Biochemist: The site on this PhoU domain-containing protein mixes greasy helical surface and loops with charged side chains. How does a minibinder cover the hydrocarbon without stranding polar groups away from water?

The target is: MKLFNFLSDSRPPLVEQSLEDLGAMIDDASAMFAAATTYLLDNEALAVDLSAMDEEINAYEQKIRRAVIEHIAVDPRDELTLSLLLISIVQDAERCGDLAKSIAKAAALADAPRMGPHVEALRTIRDRVQALYPKAKSAFVTANTADAKAVMDEHDALKKEVSGYLKQLASATDLSSNLAVVLGISGRMIGRTSSHLSNIISSVAMPFDQIRRSPTWGDDE

The starting binder is: QSEDEIVELLVEALAREVARKHGIRDPKEQRYLRRLFRRHARTFLRFMRSAGLVGRFLRILREILQ

Predicted complex (target, then binder):
């Protein structure tokens, strides 16, 4: 009933081998996001080597990409949809890692400790995005549709909150130019992280029985 | 052929193939499949281009749509 299981009677060896690597990519991206946003918002030094973690994520991506190309070369129609969805999900996970590195680079532009109500507002948004990582991993591994719907609904709310936050920053008169730039860039990157996590979870399709019984999901288009 | 035209071929072909394979006839489910594949279609196309497989995939997609 899950999309990956739905598209195949059983998980192909390619998919099973890649699920563990994808889980590791999500775990690394989650730890990178936590470290980068703690540095940005909580004024704590980076406790991890973000470049090394990014290299590990890139290595997993290349391994999975290579395996898909080899599979398609042998039988280009076998599990085509699953192979293409896997490529897309893996790219979204890699983008999450890249965004965490970029958040740390934005934090390094700060000329003073980040404090005040605009930092507190972004911290609240950060905590909600951080909570999406384990849900994205769990939903993908277990194909849990309740978690998938929850992540997509939370992302829709977060998209609106990030937009409102950036508008408030643009109008704020209680910020230095330096802090406004740091928070503006970082706020946008935190919002993009939520979008990539939503894309990952979108590949774990809601079971079609549940879609038929849940008019909100099918009727939101 | 523009990128938008190839994207729509991808979306339609993949949605039809999944719907046929699994007996999906409900319009809500078919719209969900198209929405899912549209989220990912440009990434699929970039992958196919970087792998040198666009021509091969276009032939497969057109066969599915026949």
């Amino acid at each position: 009933m899950k999309l990956f299981n739905f598209l195949s009677d059983s998980r192909p060896p390619l998919v099973e081998q890649s699920l563990e690597d994808l889980g590791a990519m999500i775990d690394d991206a989650s730890a990178m996001f936590a470290a980068a946003t703690t540095y940005l918002l909580d004024n704590e030094a980076l406790a991890v080597d973000l470049s090394a973690m990014d290299e590990e994520i890139n290595a997993y991506e290349q391994k999975i990409r290579r395996a898909v190309i080899e599979h398609i070369a042998v039988d280009p129609r076998d599990e085509l949809t699953l192979s293409l969805l896997l490529i897309s999900i893996v790219q979204d996970a890699e983008r999450c890692g890249d965004l965490a590195k970029s958040i740390a680079k934005a934090a390094a532009l700060a000329d003073a400790p980040r404090m005040g109500p605009h930092v507190e507002a972004l911290r609240t948004i950060r905590d909600r995005v951080q909570a999406l990582y384990p849900k994205a991993k769990s939903a993908f591994v277990t194909a849990n549709t309740a978690d998938a719907k929850a992540v997509m609904d939370e992302h829709d709310a977060l998209k609106k909150e990030v937009s409102g936050y950036l508008k408030q920053l643009a109008s704020a008169t209680d910020l230095s130019s330096n802090l406004a730039v740091v928070l503006g860039i970082s706020g946008r990157m935190i919002g993009r992280t939520s979008s990539h996590l939503s894309n990952i979870i979108s590949s774990v399709a809601m079971p079609f029985d549940q879609i038929r019984r849940s008019p909100t999901w099918g009727d939101d288009e | 052929q523009s990128e938008d035209e190839i994207v729509e071929l991808l979306v339609e072909a993949l949605a039809r193939e999944v719907a046929r394979k699994h007996g999906i006839r409900d319009p809500k489910e078919q719209r969900y499949l198209r929405r899912l594949f549209r989220r990912h279609a440009r990434t699929f196309l970039r992958f196919m281009r970087s792998a040198g497989l666009v021509g091969r995939f276009l032939r497969i997609l057109r066969e599915i749509l026949q």

Structural biologist: We can follow that through substitutions. Every structure here is modeled, and every verdict on binding is a prediction from the modeled interface, not a measurement.

Biochemist: The first step makes His22Ile in binder helix 1 and Tyr32Met, Arg35Val and Phe47Leu in helix 2. What happens?

Structural biologist: It comes out behind in the prediction, so the start remains the working design. His22 and Tyr32 originally hydrogen-bond to target backbone, Arg35 pairs with target Glu221, and Phe47 lies against a largely hydrophobic patch. The variant cannot be placed reliably, so the cause is unclear.

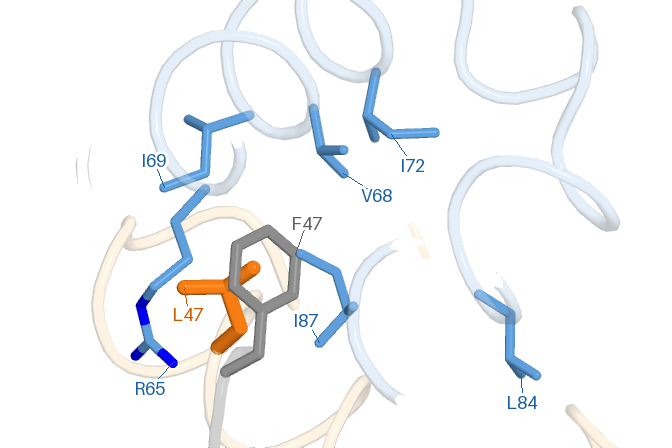
Phe47Leu, with the old side chain gray, the new one orange, and target residues including Val68, Ile69 and Leu84 blue. Here and below, any dashes link polar atoms that lie close in one sampled model; the text counts only contacts that most of the models share.

Biochemist: What about Leu36His and Ala51Glu, in helix 2?

Structural biologist: That pair is predicted to bind far more tightly and enters the working design. Position 36 exchanges target Leu3 and Ser202 for Met206 and a hydrogen bond to the Ser203 backbone. Glu51 keeps alanine's contact with target Ile69 and adds a salt bridge to Arg65. Either new polar interaction could be responsible.

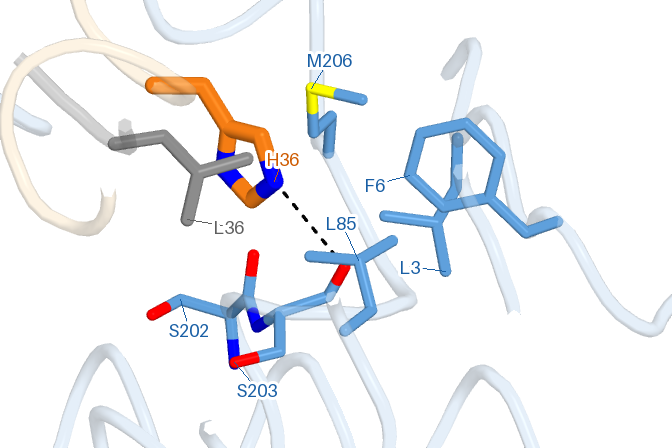
Leu36His beside target Leu3, Ser202, Ser203 and Met206.

Biochemist: And His22Tyr alone?

Structural biologist: It is inferior by the score and is dropped. The larger ring reaches target Phe6 as well as Phe4, but the binder shifts, and its Phe37 and Phe44 leave target Leu85, perhaps outweighing the gain.

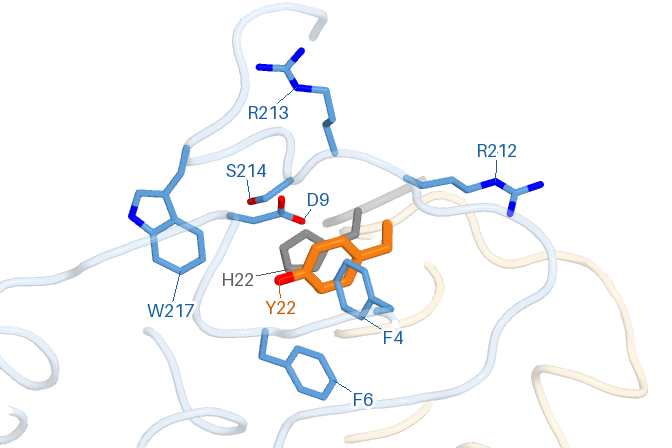
His22Tyr with target Phe4 and Phe6.

Biochemist: How does Tyr32Met fare by itself?

Structural biologist: Predicted binding is weaker, so tyrosine stays. Its ring rests against target Met206, Phe208, Ile211 and Trp217, whereas flexible methionine finds no lasting partner.

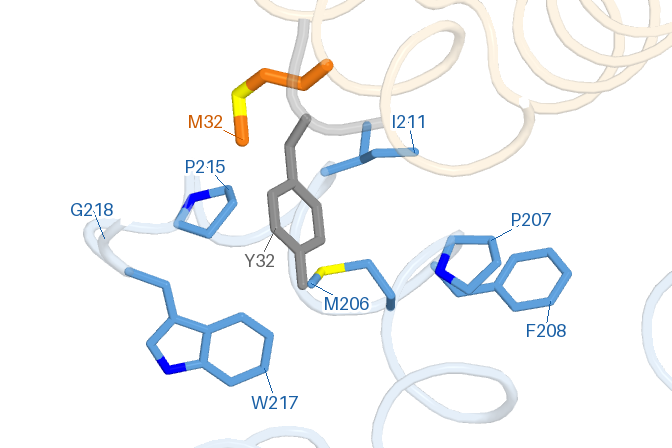
Tyr32Met with target Met206, Phe208, Ile211 and Trp217.

Biochemist: Suppose Lys21Arg in helix 1 accompanies Glu29Ile, Leu33Ile and Phe37Met in helix 2?

Structural biologist: The set falls far behind in the prediction and is discarded. Position 21 loses its salt bridge to target Glu79, position 33 loses target Met206, and position 37 moves from target Thr81 and Leu85 to Met206. Ile29 adds target Arg212, but the whole binder shifts, and no single substitution can be blamed.

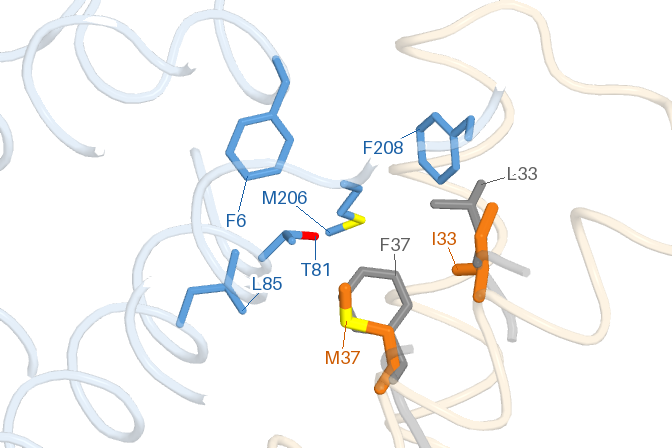
Phe37Met and Leu33Ile with target Thr81, Leu85, Met206 and Phe208.

Biochemist: What does Ile64Leu do in helix 3?

Structural biologist: It is inferior by the score and is not kept. Both isomers only graze target Leu80, so the local contacts don't explain the result.

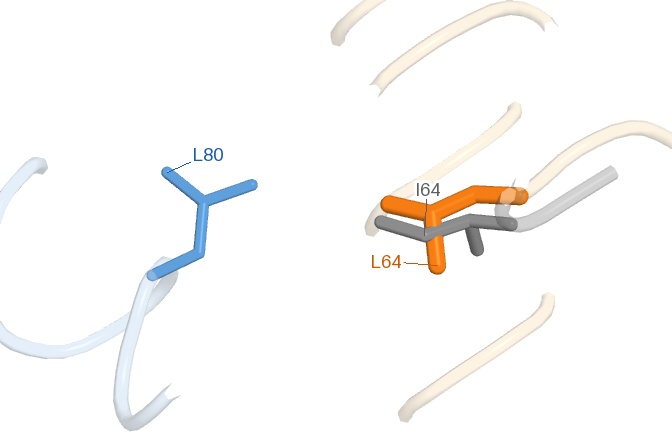
Ile64Leu near target Leu80.

Biochemist: And Ala15Thr in helix 1, with Tyr32Met?

Structural biologist: This variant is predicted to bind more weakly, so the working design stands. Neither residue at 15 holds a target contact, while Met32 keeps only target Ile211 as the binder shifts. Lost ring packing is again a plausible cost.

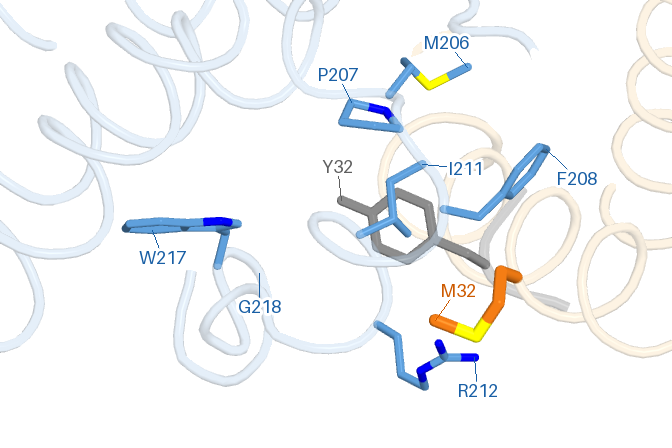
Tyr32Met among target Met206, Phe208, Ile211 and Trp217.

Biochemist: What comes of Ser50Glu in helix 2?

Structural biologist: It is far inferior by the score, and serine stays. A hydrogen bond to target Arg65 becomes a salt bridge, while binder Tyr32 loses target Phe208 and binder Ile60 loses target Arg77. Binder Glu51 already pairs with that Arg65, so another carboxylate may add little, though this hardly explains so large a drop.

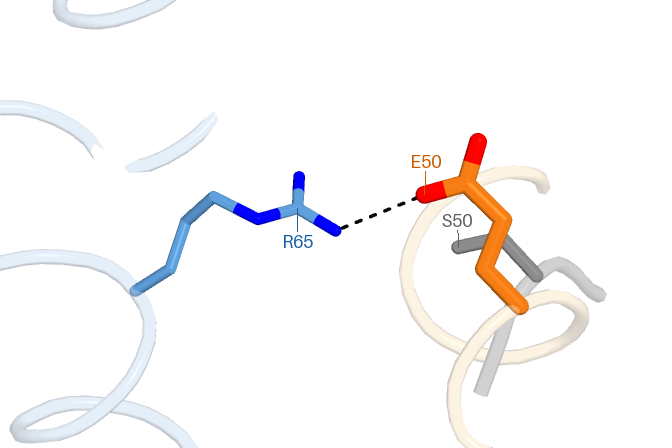
Ser50Glu with target Arg65.

Biochemist: How about Glu63Tyr in helix 3?

Structural biologist: Predicted binding is much weaker, and the substitution is rejected. Glutamate forms a salt bridge with target Arg77, which tyrosine merely brushes. Losing that charge pair may be why the binder shifts.

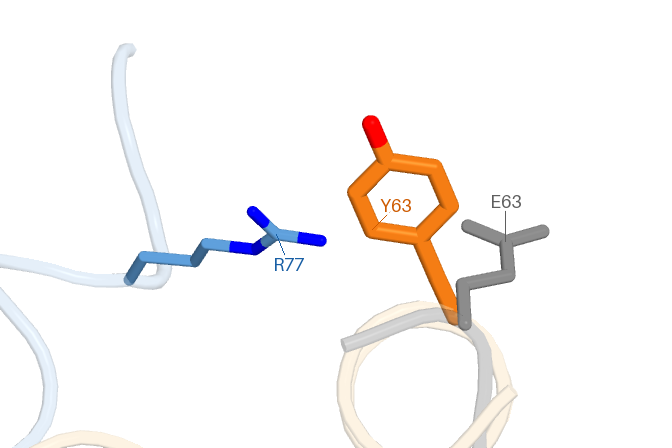
Glu63Tyr with target Arg77.

Biochemist: Take Leu14Phe and Glu17Asp in helix 1, with Glu29Arg and Glu51Lys. What then?

Structural biologist: They come out far behind in the prediction and are abandoned. Beforehand, Leu14 nestles against target Leu80, Thr81 and Leu84, and Glu51 pairs with target Arg65. Phenylalanine might crowd the first site and lysine repel the second, but there is no trustworthy arrangement to inspect.

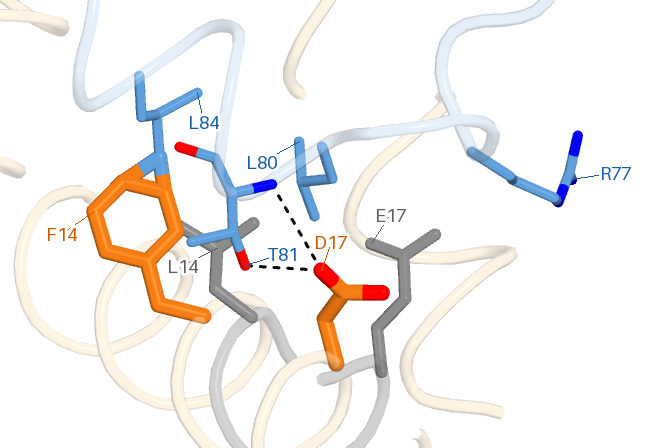
Leu14Phe and Glu17Asp with target Arg77, Leu80, Thr81 and Leu84.

Biochemist: And Val18Thr in helix 1?

Structural biologist: It is superior by the score and is carried forward. Valine touches target Phe4, Phe6 and Thr81, while threonine retains only Phe6. A similarly sized, more polar residue may suit this spot, but the contacts don't show why.

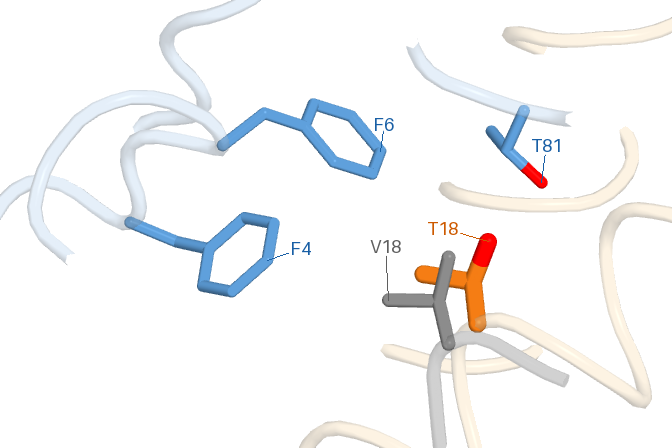
Val18Thr with target Phe4, Phe6 and Thr81.

Biochemist: What if His22Tyr and Tyr32Met come together?

Structural biologist: The prediction puts them behind, so neither is adopted. Tyr22 touches target Phe4 just as histidine does, while Met32 keeps only target Pro207 from tyrosine's broad patch. The binder also shifts.

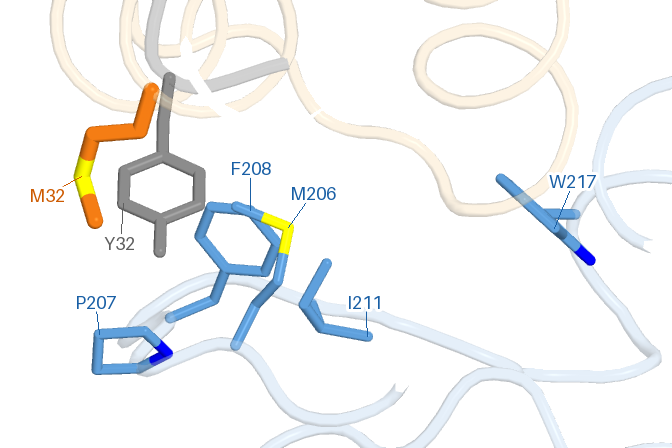
Tyr32Met beside target Pro207, Phe208, Ile211 and Trp217.

Biochemist: What about Leu14Ala and His22Tyr, plus Gln30Leu and Thr43Ile in helix 2?

Structural biologist: This combination is predicted to bind more tightly and becomes the working design. Ala14 gives up leucine's packing, but its backbone hydrogen-bonds to target Thr81. Tyr22 keeps target Phe4, adds Met206 and hydrogen-bonds to Asn5. Position 30 still lacks a steady partner, and 43 stays on target Ser88. Perhaps the smaller residue at 14 lets helix 1 settle where tyrosine fits, though no variant isolates that.

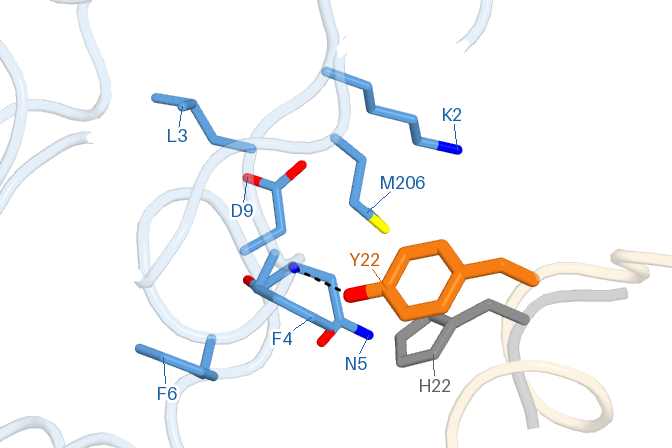
His22Tyr with target Phe4, Asn5 and Met206.

Biochemist: And Val11Ile in helix 1, Tyr32Met, Ser50Glu, and Arg56Glu in helix 3?

Structural biologist: Together they come out ahead in the prediction, and all are kept. Here Met32 preserves tyrosine's contacts with target Pro207, Phe208 and Ile211. Glu50 bridges to target Arg65, replacing a serine that by now has no steady partner. Neither Ile11 nor Glu56 holds a target contact. Tyr32Met and Ser50Glu each lose alone in an earlier background, so either their context matters or their companions compensate.

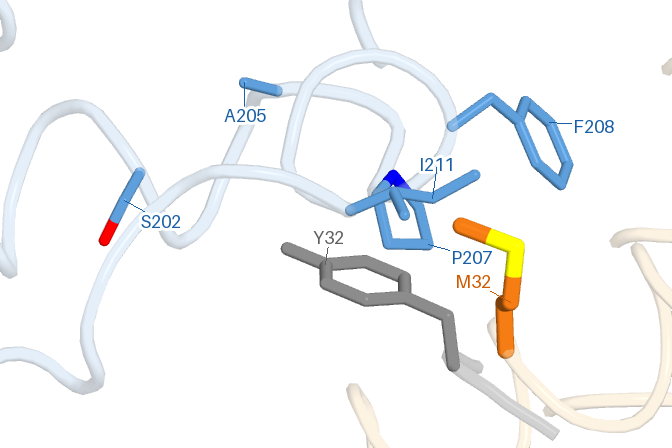
Tyr32Met with target Pro207, Phe208 and Ile211.

Biochemist: What follows from Leu10Phe, Ala14Thr and Lys21Gln in helix 1, with Leu53Ile in helix 3?

Structural biologist: The result is far inferior by the score and is set aside. Gln21 loses lysine's salt bridge to target Glu79, and Phe10 keeps target Leu84 but loses Leu80. Thr14 trades the backbone hydrogen bond to target Thr81 for packing, while position 53 stays on target Ile69. The lost polar links are plausible causes.

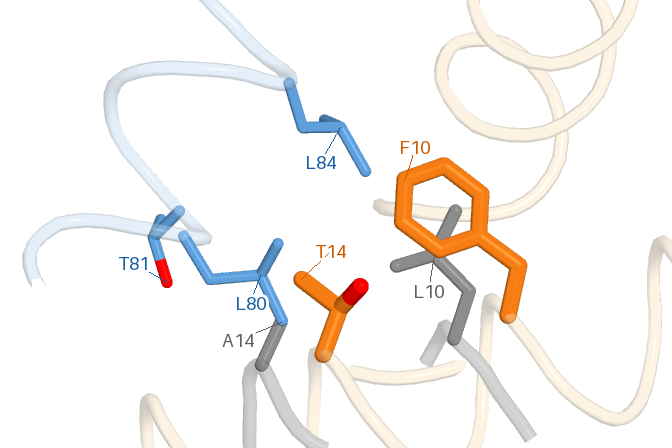
Ala14Thr and Leu10Phe with target Leu80, Thr81 and Leu84.

Biochemist: Which design is best overall?

Structural biologist: The one from step fourteen, predicted to bind far more tightly than the start: QSEDEIVELLIEAAARETARKYGIRDPKELRMLRRHFRRHARIFLRFMREEGLVGEFLRILREILQ

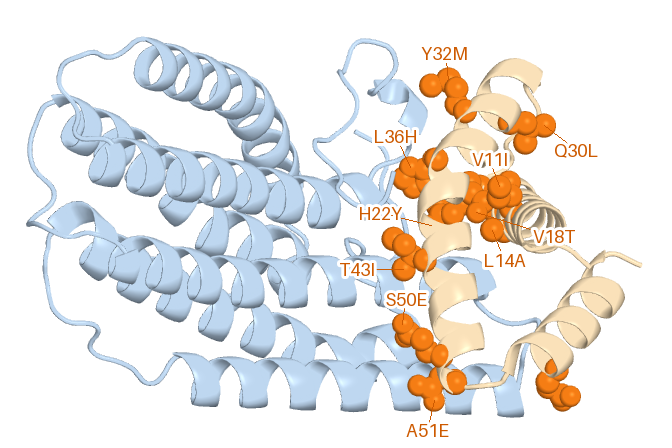
The final complex, with the target pale blue, the binder pale orange, and side chains that differ from the start as orange spheres.

Biochemist: So what does this target want from a binder?

Structural biologist: The predictions favor a hydrophobic center with polar partners around it. Binder Phe37, Phe44 and Phe47 cover the target helices around Ile69, Thr81 and Leu84, while binder Met32 and Leu33 cover target Pro207 and Phe208. Hydrogen-bonding side chains suit binder positions 18, 22, 36 and 40. Opposite charges pair binder Lys21 with target Glu79 and binder Glu51 with target Arg65, and glutamate is preferred to tyrosine at 63, near target Arg77.

The predictions discourage removing those charges or replacing the central rings, although only position 63 is tested alone. They also caution against transplanting Tyr22, Met32 or Glu50 singly: each is favored only in combination, in designs with a small alanine at 14.